# Design review: a nanobody against ribosomal protein uS15

The target is uS15, an RNA-binding protein of the small ribosomal subunit. The site spans helices and neighboring loops, where hydrophobic side chains lie among amides and arginines. The binder is a nanobody (VHH).

Target sequence: MALSAQEKDAIVKEHQTSETDTGSPEVQIALLTANINKLQGHFADHKQDHHSRRGLIRMVNQRRKLLDYLKGKDVNRYAALIQKLGLRR

Starting binder sequence: EVQLVESGGGLVQAGGSLGLSCSASGLTSNIIMDGWYRQAPGKQREFVARIMYLGETHYADTVKGRFTISRDNAKNTVYLQMNSLKPEDTAVYYCSSLDDDGDEYWGQGTLVTVSS

Here is the predicted structure of the unmutated complex.
């Protein structure tokens, strides 16, 4: 249930801080958020399997780590990203 | 010991509304998602709604637009607001939580009966 190359590219372009940015916290968090939402949609339609649950936990934890990093570096970028992605603390 | 306790179940007429809550105690790890499931007599337990730690929600197609899941992190309580109830919503409703160690917790359930 991975993102397609087209989905990834759209997310990178929407969140990149420059045309060459593929690894900023904003891009990484946006990609994780899209993957988490896609996996969650799968759980809503199908019985959860052990591997998918483990992957979800890993992604949620990684996103939290990146969000904490971004908040510590620049609270305004953090707040803007949270609002843009429709997340709450 | 982690305990989840559901409340708010009862009898309600079709078209009515009912709010369920699920209080957690004894948590020593971070919760990454909470959910509501239901089981009608003679049927398998089915997914109703899920909320991720940062507020992302997902709903079963049969309840989308009528039910709303929410969470109060300060109270360690998850809620299910059920509107426009139908007799088909009659079931025992269970809450569940998944922590960041991968441990899953379940409540004992609360009965919701929707009469016509």
């Amino acid at each position: 249930m991975a993102l397609s190359a087209q989905e990834k590219d759209a997310i990178v372009k929407e969140h990149q801080t420059s045309e060459t940015d593929t690894g900023s916290p904003e891009v990484q968090i946006a990609l994780l958020t899209a993957n988490i939402n896609k996996l969650q949609g799968h759980f809503a339609d199908h019985k959860q399997d052990h591997h998918s649950r483990r992957g979800l936990i890993r992604m949620v934890n990684q996103r939290r780590k990146l969000l904490d990093y971004l908040k510590g570096k620049d609270v305004n970028r953090y707040a803007a990203l949270i609002q843009k992605l429709g997340l709450r603390r | 010991e982690v305990q989840l306790v559901e409340s708010g179940g009862g009898l309600v007429q079709a078209g009515g509304s009912l709010g369920l809550s699920c209080s957690a105690s004894g948590l020593t790890s971070n919760i990454i998602m909470d959910g509501w499931y239901r089981q009608a007599p003679g049927k398998q337990r089915e997914f109703v709604a899920r909320i991720m730690y940062l507020g992302e929600t997902h709903y079963a197609d049969t309840v989308k637009g009528r039910f709303t899941i929410s969470r109060d992190n300060a109270k360690n309580t998850v809620y299910l607001q059920m509107n426009s109830l139908k007799p088909e919503d009659t079931a025992v409703y269970y809450c569940s939580s998944l922590d960041d160690d991968g441990d899953e917790y379940w409540g004992q359930g609360t009965l919701v009966t929707v009469s016509s």

Residues are numbered sequentially along each chain, not by an antibody scheme. All structures and outcomes are computed, and none has been checked by experiment. Each round makes replacements in the current lead, initially the starting binder, and is compared with it.

## Round 1: N30→Y/D99→S

N30→Y/D99→S scores below the starting binder. Originally, N30 in CDR1 only grazes target R64, and D99 in CDR3 grazes target I57. The variant cannot be placed reliably, so contacts do not explain the drop.

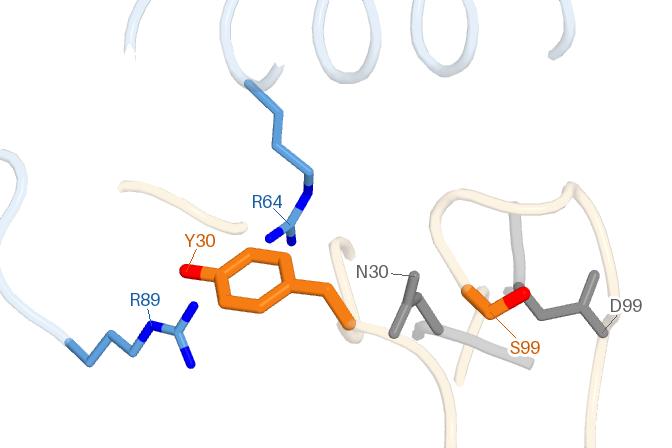
N30→Y/D99→S with target R64 and R89, showing old side chains in gray, new ones in orange and target residues in blue. The close-ups each come from a single predicted structure, whose polar contacts are dashed; the discussion ignores those that don't recur across predictions.

## Round 2: N30→G/I32→L

Computed binding goes down with N30→G/I32→L. Before replacement, binder I32 rests on the hydrophobic target pair I57 and V60. Leucine branches differently and glycine could loosen CDR1, but without a dependable pose neither explanation can be checked.

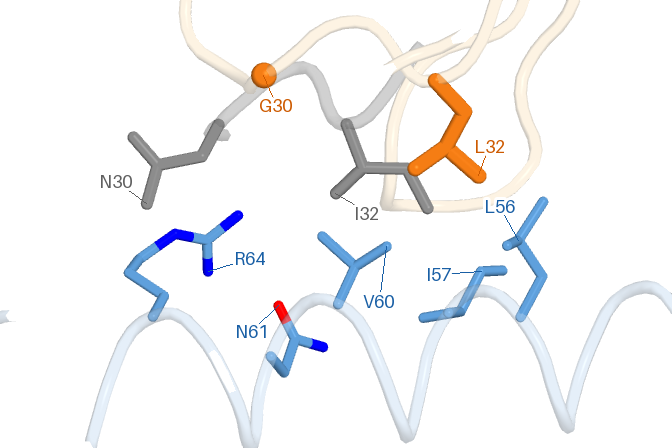
N30→G/I32→L with target L56, I57, V60, N61 and R64.

## Round 3: I32→Y/I51→Y/L54→S

I32→Y/I51→Y/L54→S is disfavored by the calculation. In the starting CDR2, I51 skims target R88, while L54 lies against target L87 and R89 and shares a backbone hydrogen bond with R88. Serine may give up that packing, and tyrosine may crowd position 32, though the variant's placement is uncertain.

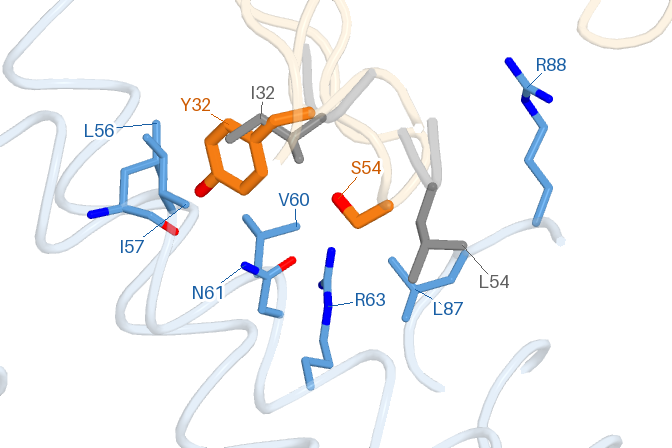
I32→Y/L54→S laid onto the earlier design's pose, with target I57, V60, L87 and R88.

## Round 4: M52→I/L54→P/D100→E

M52→I/L54→P/D100→E ranks far higher and becomes the current lead. In CDR2, M52 contacts target Q40 and L56, whereas I52 fits against I36, Q40 and V60. Binder P54 keeps target L87 and exchanges the R88 and R89 contacts for hydrophobic L67. In CDR3, the salt bridge from D100 to target R64 gives way to light contact between E100 and target I57 and N61.

Elsewhere, binder Y53 gains a backbone hydrogen bond to target R63 and leans on R64. Binder M33 reaches target F43, while binder R50 stops packing against Q40 and F43. Branched isoleucine and rigid proline plausibly shape CDR2 to the hydrophobic surface, but no single replacement can take the credit.

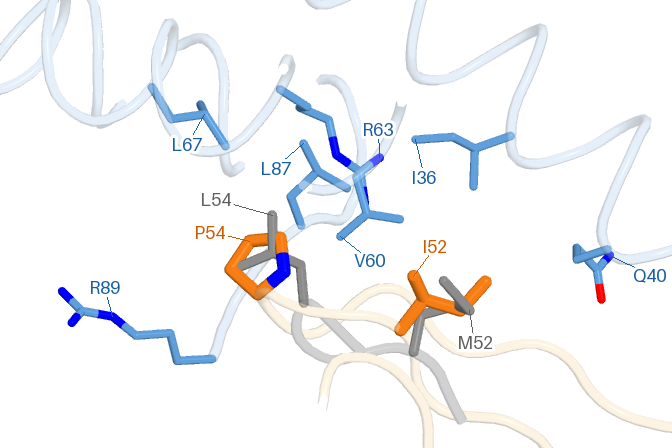
M52→I/L54→P with target I36, Q40, V60, L67 and L87.

## Round 5: I32→R/D99→N/G102→T

I32→R/D99→N/G102→T is predicted to bind far worse than the current lead. Binder R32 only brushes target I57 and loses V60, suggesting that a long, charged side chain suits this patch poorly. Binder N99 stays marginal, and T102 trades a backbone hydrogen bond to target R53 for packing against R54. The nanobody shifts, losing contacts with target I36, F43 and the Q40 backbone.

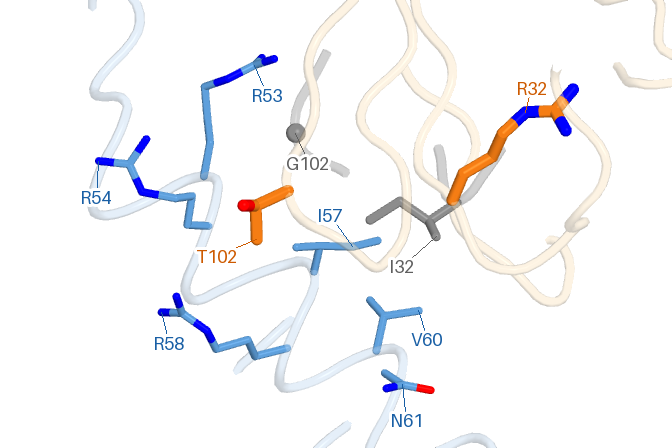
I32→R/G102→T with target R53, R54, I57 and V60.

## Round 6: Y53→L/P54→T/E104→G

The calculation strongly disfavors Y53→L/P54→T/E104→G. The replacements remove the aromatic ring lying on target R64, the proline against target L67 and L87, and the CDR3 carboxylate paired with target R53. Any of these losses could matter, and no trustworthy pose emerges to separate them.

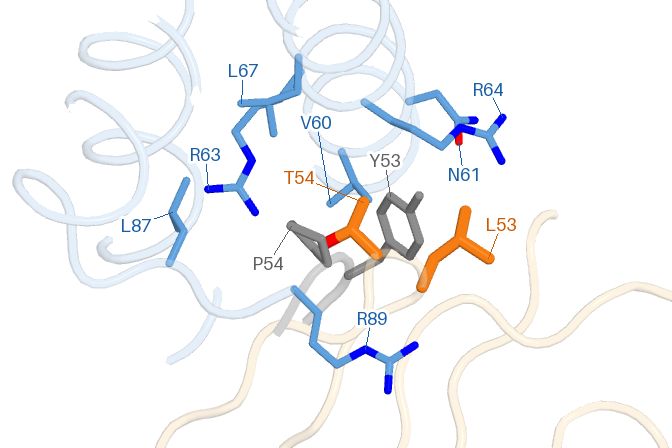
Y53→L/P54→T with target R63, R64, L67 and L87.

## Round 7: E56→D

Computed binding goes up with E56→D, which is carried forward. Both acids, in CDR2, form a salt bridge with target R63 and rest on L87. With aspartate, binder H58 gains a hydrogen bond to target N37, and binder N30 settles against target R64. The shorter side chain may let the nanobody sit more snugly while keeping the charge pair.

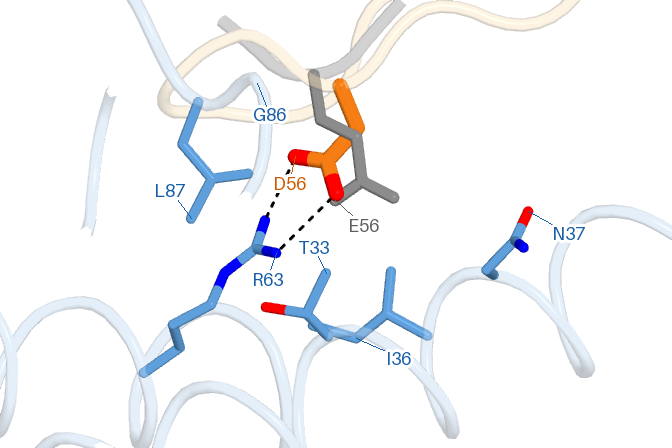
E56→D with target I36, N37, R63 and L87.

## Round 8: D34→T/D99→Y

D34→T/D99→Y scores above the current lead and takes its place. Position 34 in CDR1 has no persistent target contact before or after, and binder Y99, like D99, only grazes target I57. The new interaction is a hydrogen bond from the backbone of binder I31 to target R64. Direct contacts at the replaced positions do not explain the gain, which may reflect altered loop shape.

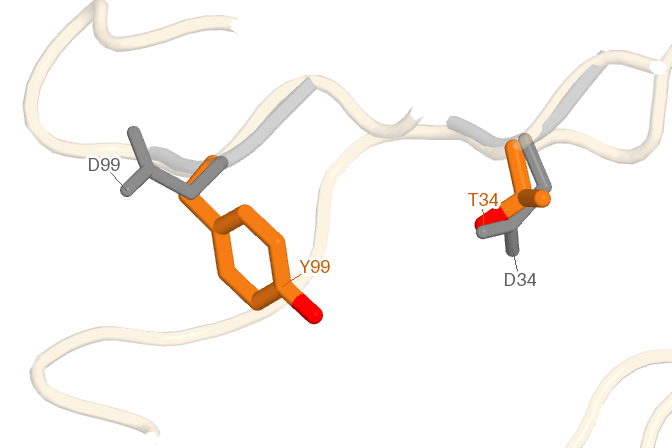
D34→T/D99→Y, with no target residue close enough to be drawn.

## Round 9: L98→I/E100→D

L98→I/E100→D ranks lower. In CDR3, L98 spans target R53 and I57, but I98 reaches only I57. Binder position 100 switches from packing against target N61 to a backbone hydrogen bond with it. Despite added packing on target I57 and V60, CDR1 loses contacts with target R64 and L56, which may account for the decline.

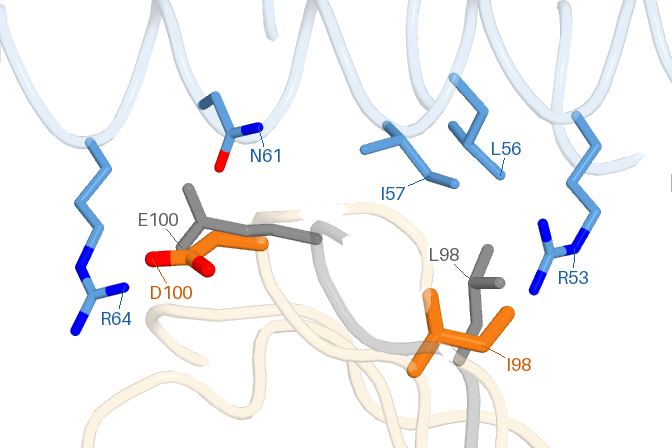
L98→I/E100→D with target R53, I57, N61 and R64.

## Round 10: I32→L

On its own, I32→L is predicted to bind worse. Isoleucine here covers target L56, I57 and V60, while leucine misses L56. Binder I52 picks up target V60, but backbone hydrogen bonds from binder I31 to target R64 and from binder G55 to target L87 disappear. Because the two side chains are isomers, shape appears to matter beyond hydrophobicity.

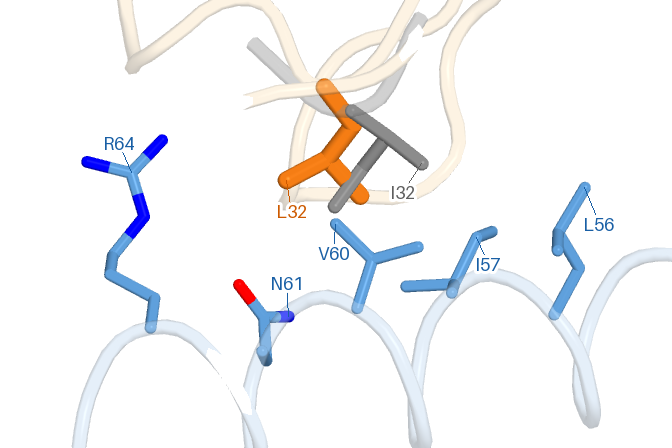
I32→L with target L56, I57, V60 and R64.

## Round 11: R50→S/I52→D/G55→T

Computed binding goes down sharply with R50→S/I52→D/G55→T. In the current lead, R50 hydrogen-bonds to target Q40, I52 sits against target I36 and Q40, and G55 pairs with the backbone of target L87. Serine may be too short, aspartate costly to bury and threonine awkward in the turn, although no reliable pose supports these inferences.

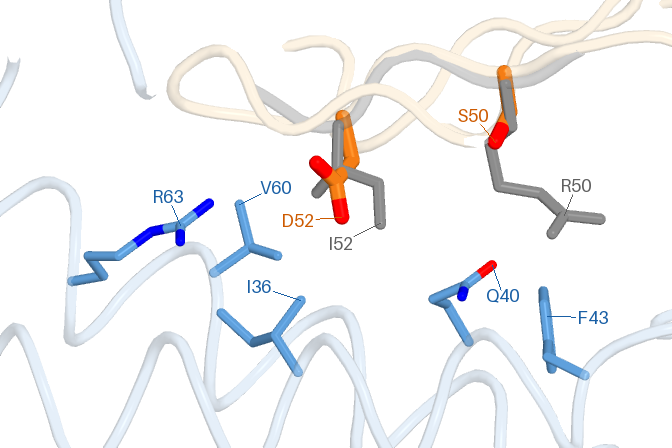
R50→S/I52→D laid onto the earlier design's pose, with target I36, Q40, F43 and V60.

## Round 12: I51→T/Y53→D/G102→S

I51→T/Y53→D/G102→S scores below the current lead. Binder T51 loses isoleucine's contact with target R89. Binder D53 keeps the backbone bond to target R63 and swaps packing on R64 for a salt bridge. In CDR3, S102 remains peripheral and E104 gains a hydrogen bond to target Q48. The new polar interactions apparently do not repay the lost packing.

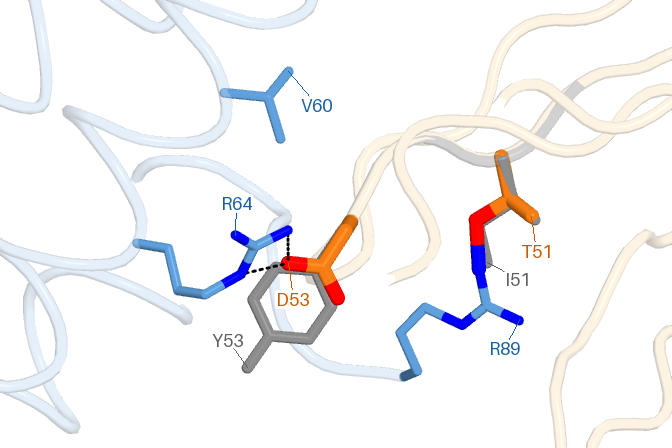
I51→T/Y53→D with target V60, R64 and R89.

## Round 13: N30→S

N30→S leaves computed binding about the same, and the current lead stays. Asparagine lies against target R64, which the smaller serine scarcely reaches, so this contact seems to contribute little.

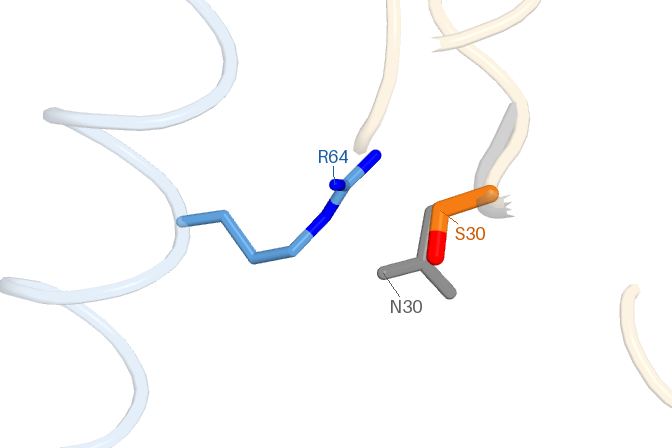
N30→S with target R64.

## Round 14: I52→T/T57→V/L98→I

I52→T/T57→V/L98→I ranks far lower. Binder T52 leaves target I36 and Q40 for V60 and a hydrogen bond to R63. Binder V57 loses target R89, and binder I98 again misses target R53. New contacts form elsewhere, but the backbone bonds of binder I31 and G55 break. The cost may be spread across the loops.

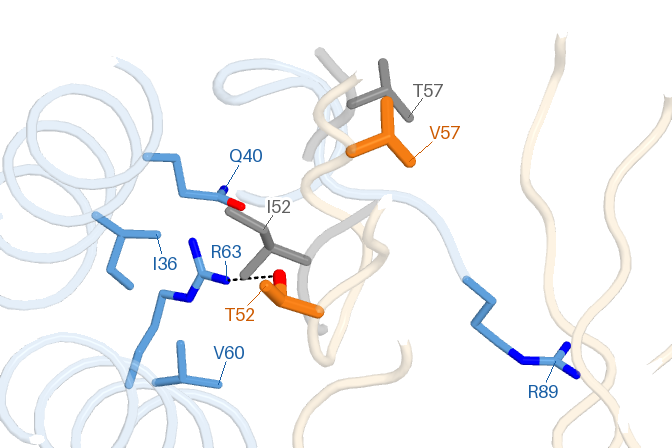
I52→T/T57→V with target I36, Q40, V60, R63 and R89.

## Round 15: N30→A/I32→L/G102→F

N30→A/I32→L/G102→F is heavily disfavored. Binder A30 loses target R64, binder L32 exchanges target L56 for N61, and the backbone bond of binder I31 is lost. Binder F102 lies on target R54, I57 and R58, where glycine makes only glancing contact, and binder E100 gains a salt bridge to target R64. These additions seem unable to offset a disturbed CDR1, and the bulky ring may carry its own cost.

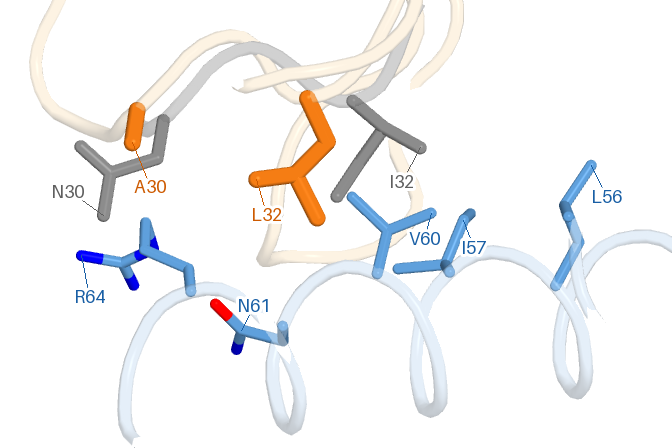
N30→A/I32→L with target L56, I57, V60, N61 and R64.

## Round 16: N30→Y

N30→Y scores about level with the current lead and is not kept. Tyrosine rests on target R64 as asparagine does. The backbone bond between binder G55 and target L87 disappears, suggesting that it is dispensable here.

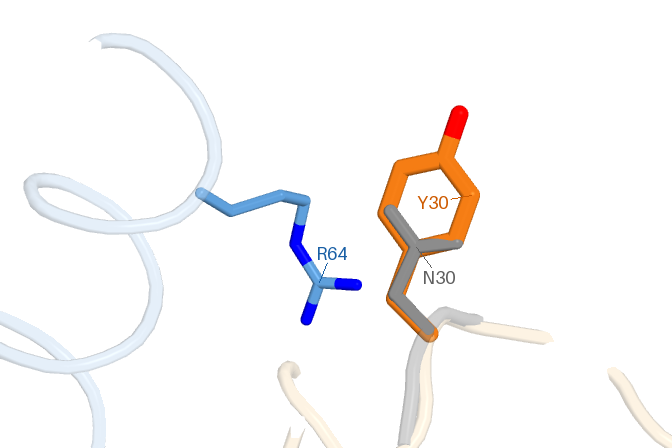
N30→Y with target R64.

## Round 17: H58→Q/L98→N

H58→Q/L98→N is predicted to bind far worse. In CDR2, H58 both packs against and hydrogen-bonds to target N37 and Q40, while glutamine engages only Q40. Binder N98 keeps target I57 but replaces packing on R53 with a hydrogen bond. The nanobody moves, gaining hydrogen bonds elsewhere while CDR1 loses contacts with target L56 and R64. Either replacement could be what unseats it.

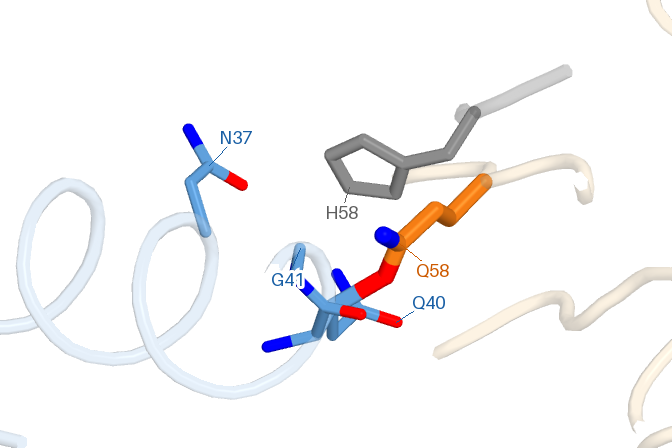
H58→Q with target N37, Q40 and G41.

## The final design

The best design comes from round 8 and ranks far above the start, with a confidently predicted interface. It carries D34→T/M52→I/L54→P/E56→D/D99→Y/D100→E.

Final sequence: EVQLVESGGGLVQAGGSLGLSCSASGLTSNIIMTGWYRQAPGKQREFVARIIYPGDTHYADTVKGRFTISRDNAKNTVYLQMNSLKPEDTAVYYCSSLYEDGDEYWGQGTLVTVSS

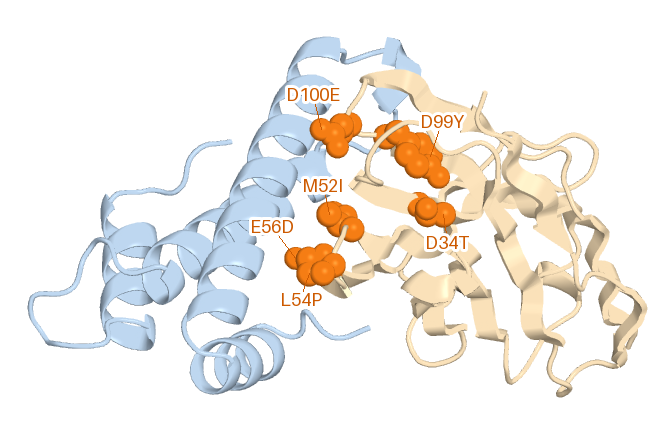
The final complex, with the target pale blue, the binder pale orange and side chains that differ from the start as orange spheres.

## What this target wants from a binder

The predictions favor closely fitted hydrophobic side chains bordered by polar partners. In CDR1, that means isoleucine at 32 on target L56, I57 and V60, with M33 reaching target F43. In CDR2, they favor isoleucine at 52 against target I36 and Q40, tyrosine at 53 on target R64, and proline at 54 on target L67 and L87. A short acid at binder position 56 pairs with target R63, while binder R50 and H58 supply hydrogen bonds around target Q40. In CDR3, L98 spans target R53 and I57, and E104 pairs with that arginine.

Single replacements establish the computed preferences for binder I32 and D56, and show that position 30 tolerates serine or tyrosine. The other preferences are inferred from contacts and combined replacements. The predictions argue against polar or charged replacements at binder positions 32, 52 and 98, against treating leucine and isoleucine as interchangeable, and against trading packing for extra salt bridges. They also disfavor variants that lose the backbone hydrogen bond from binder I31 to target R64.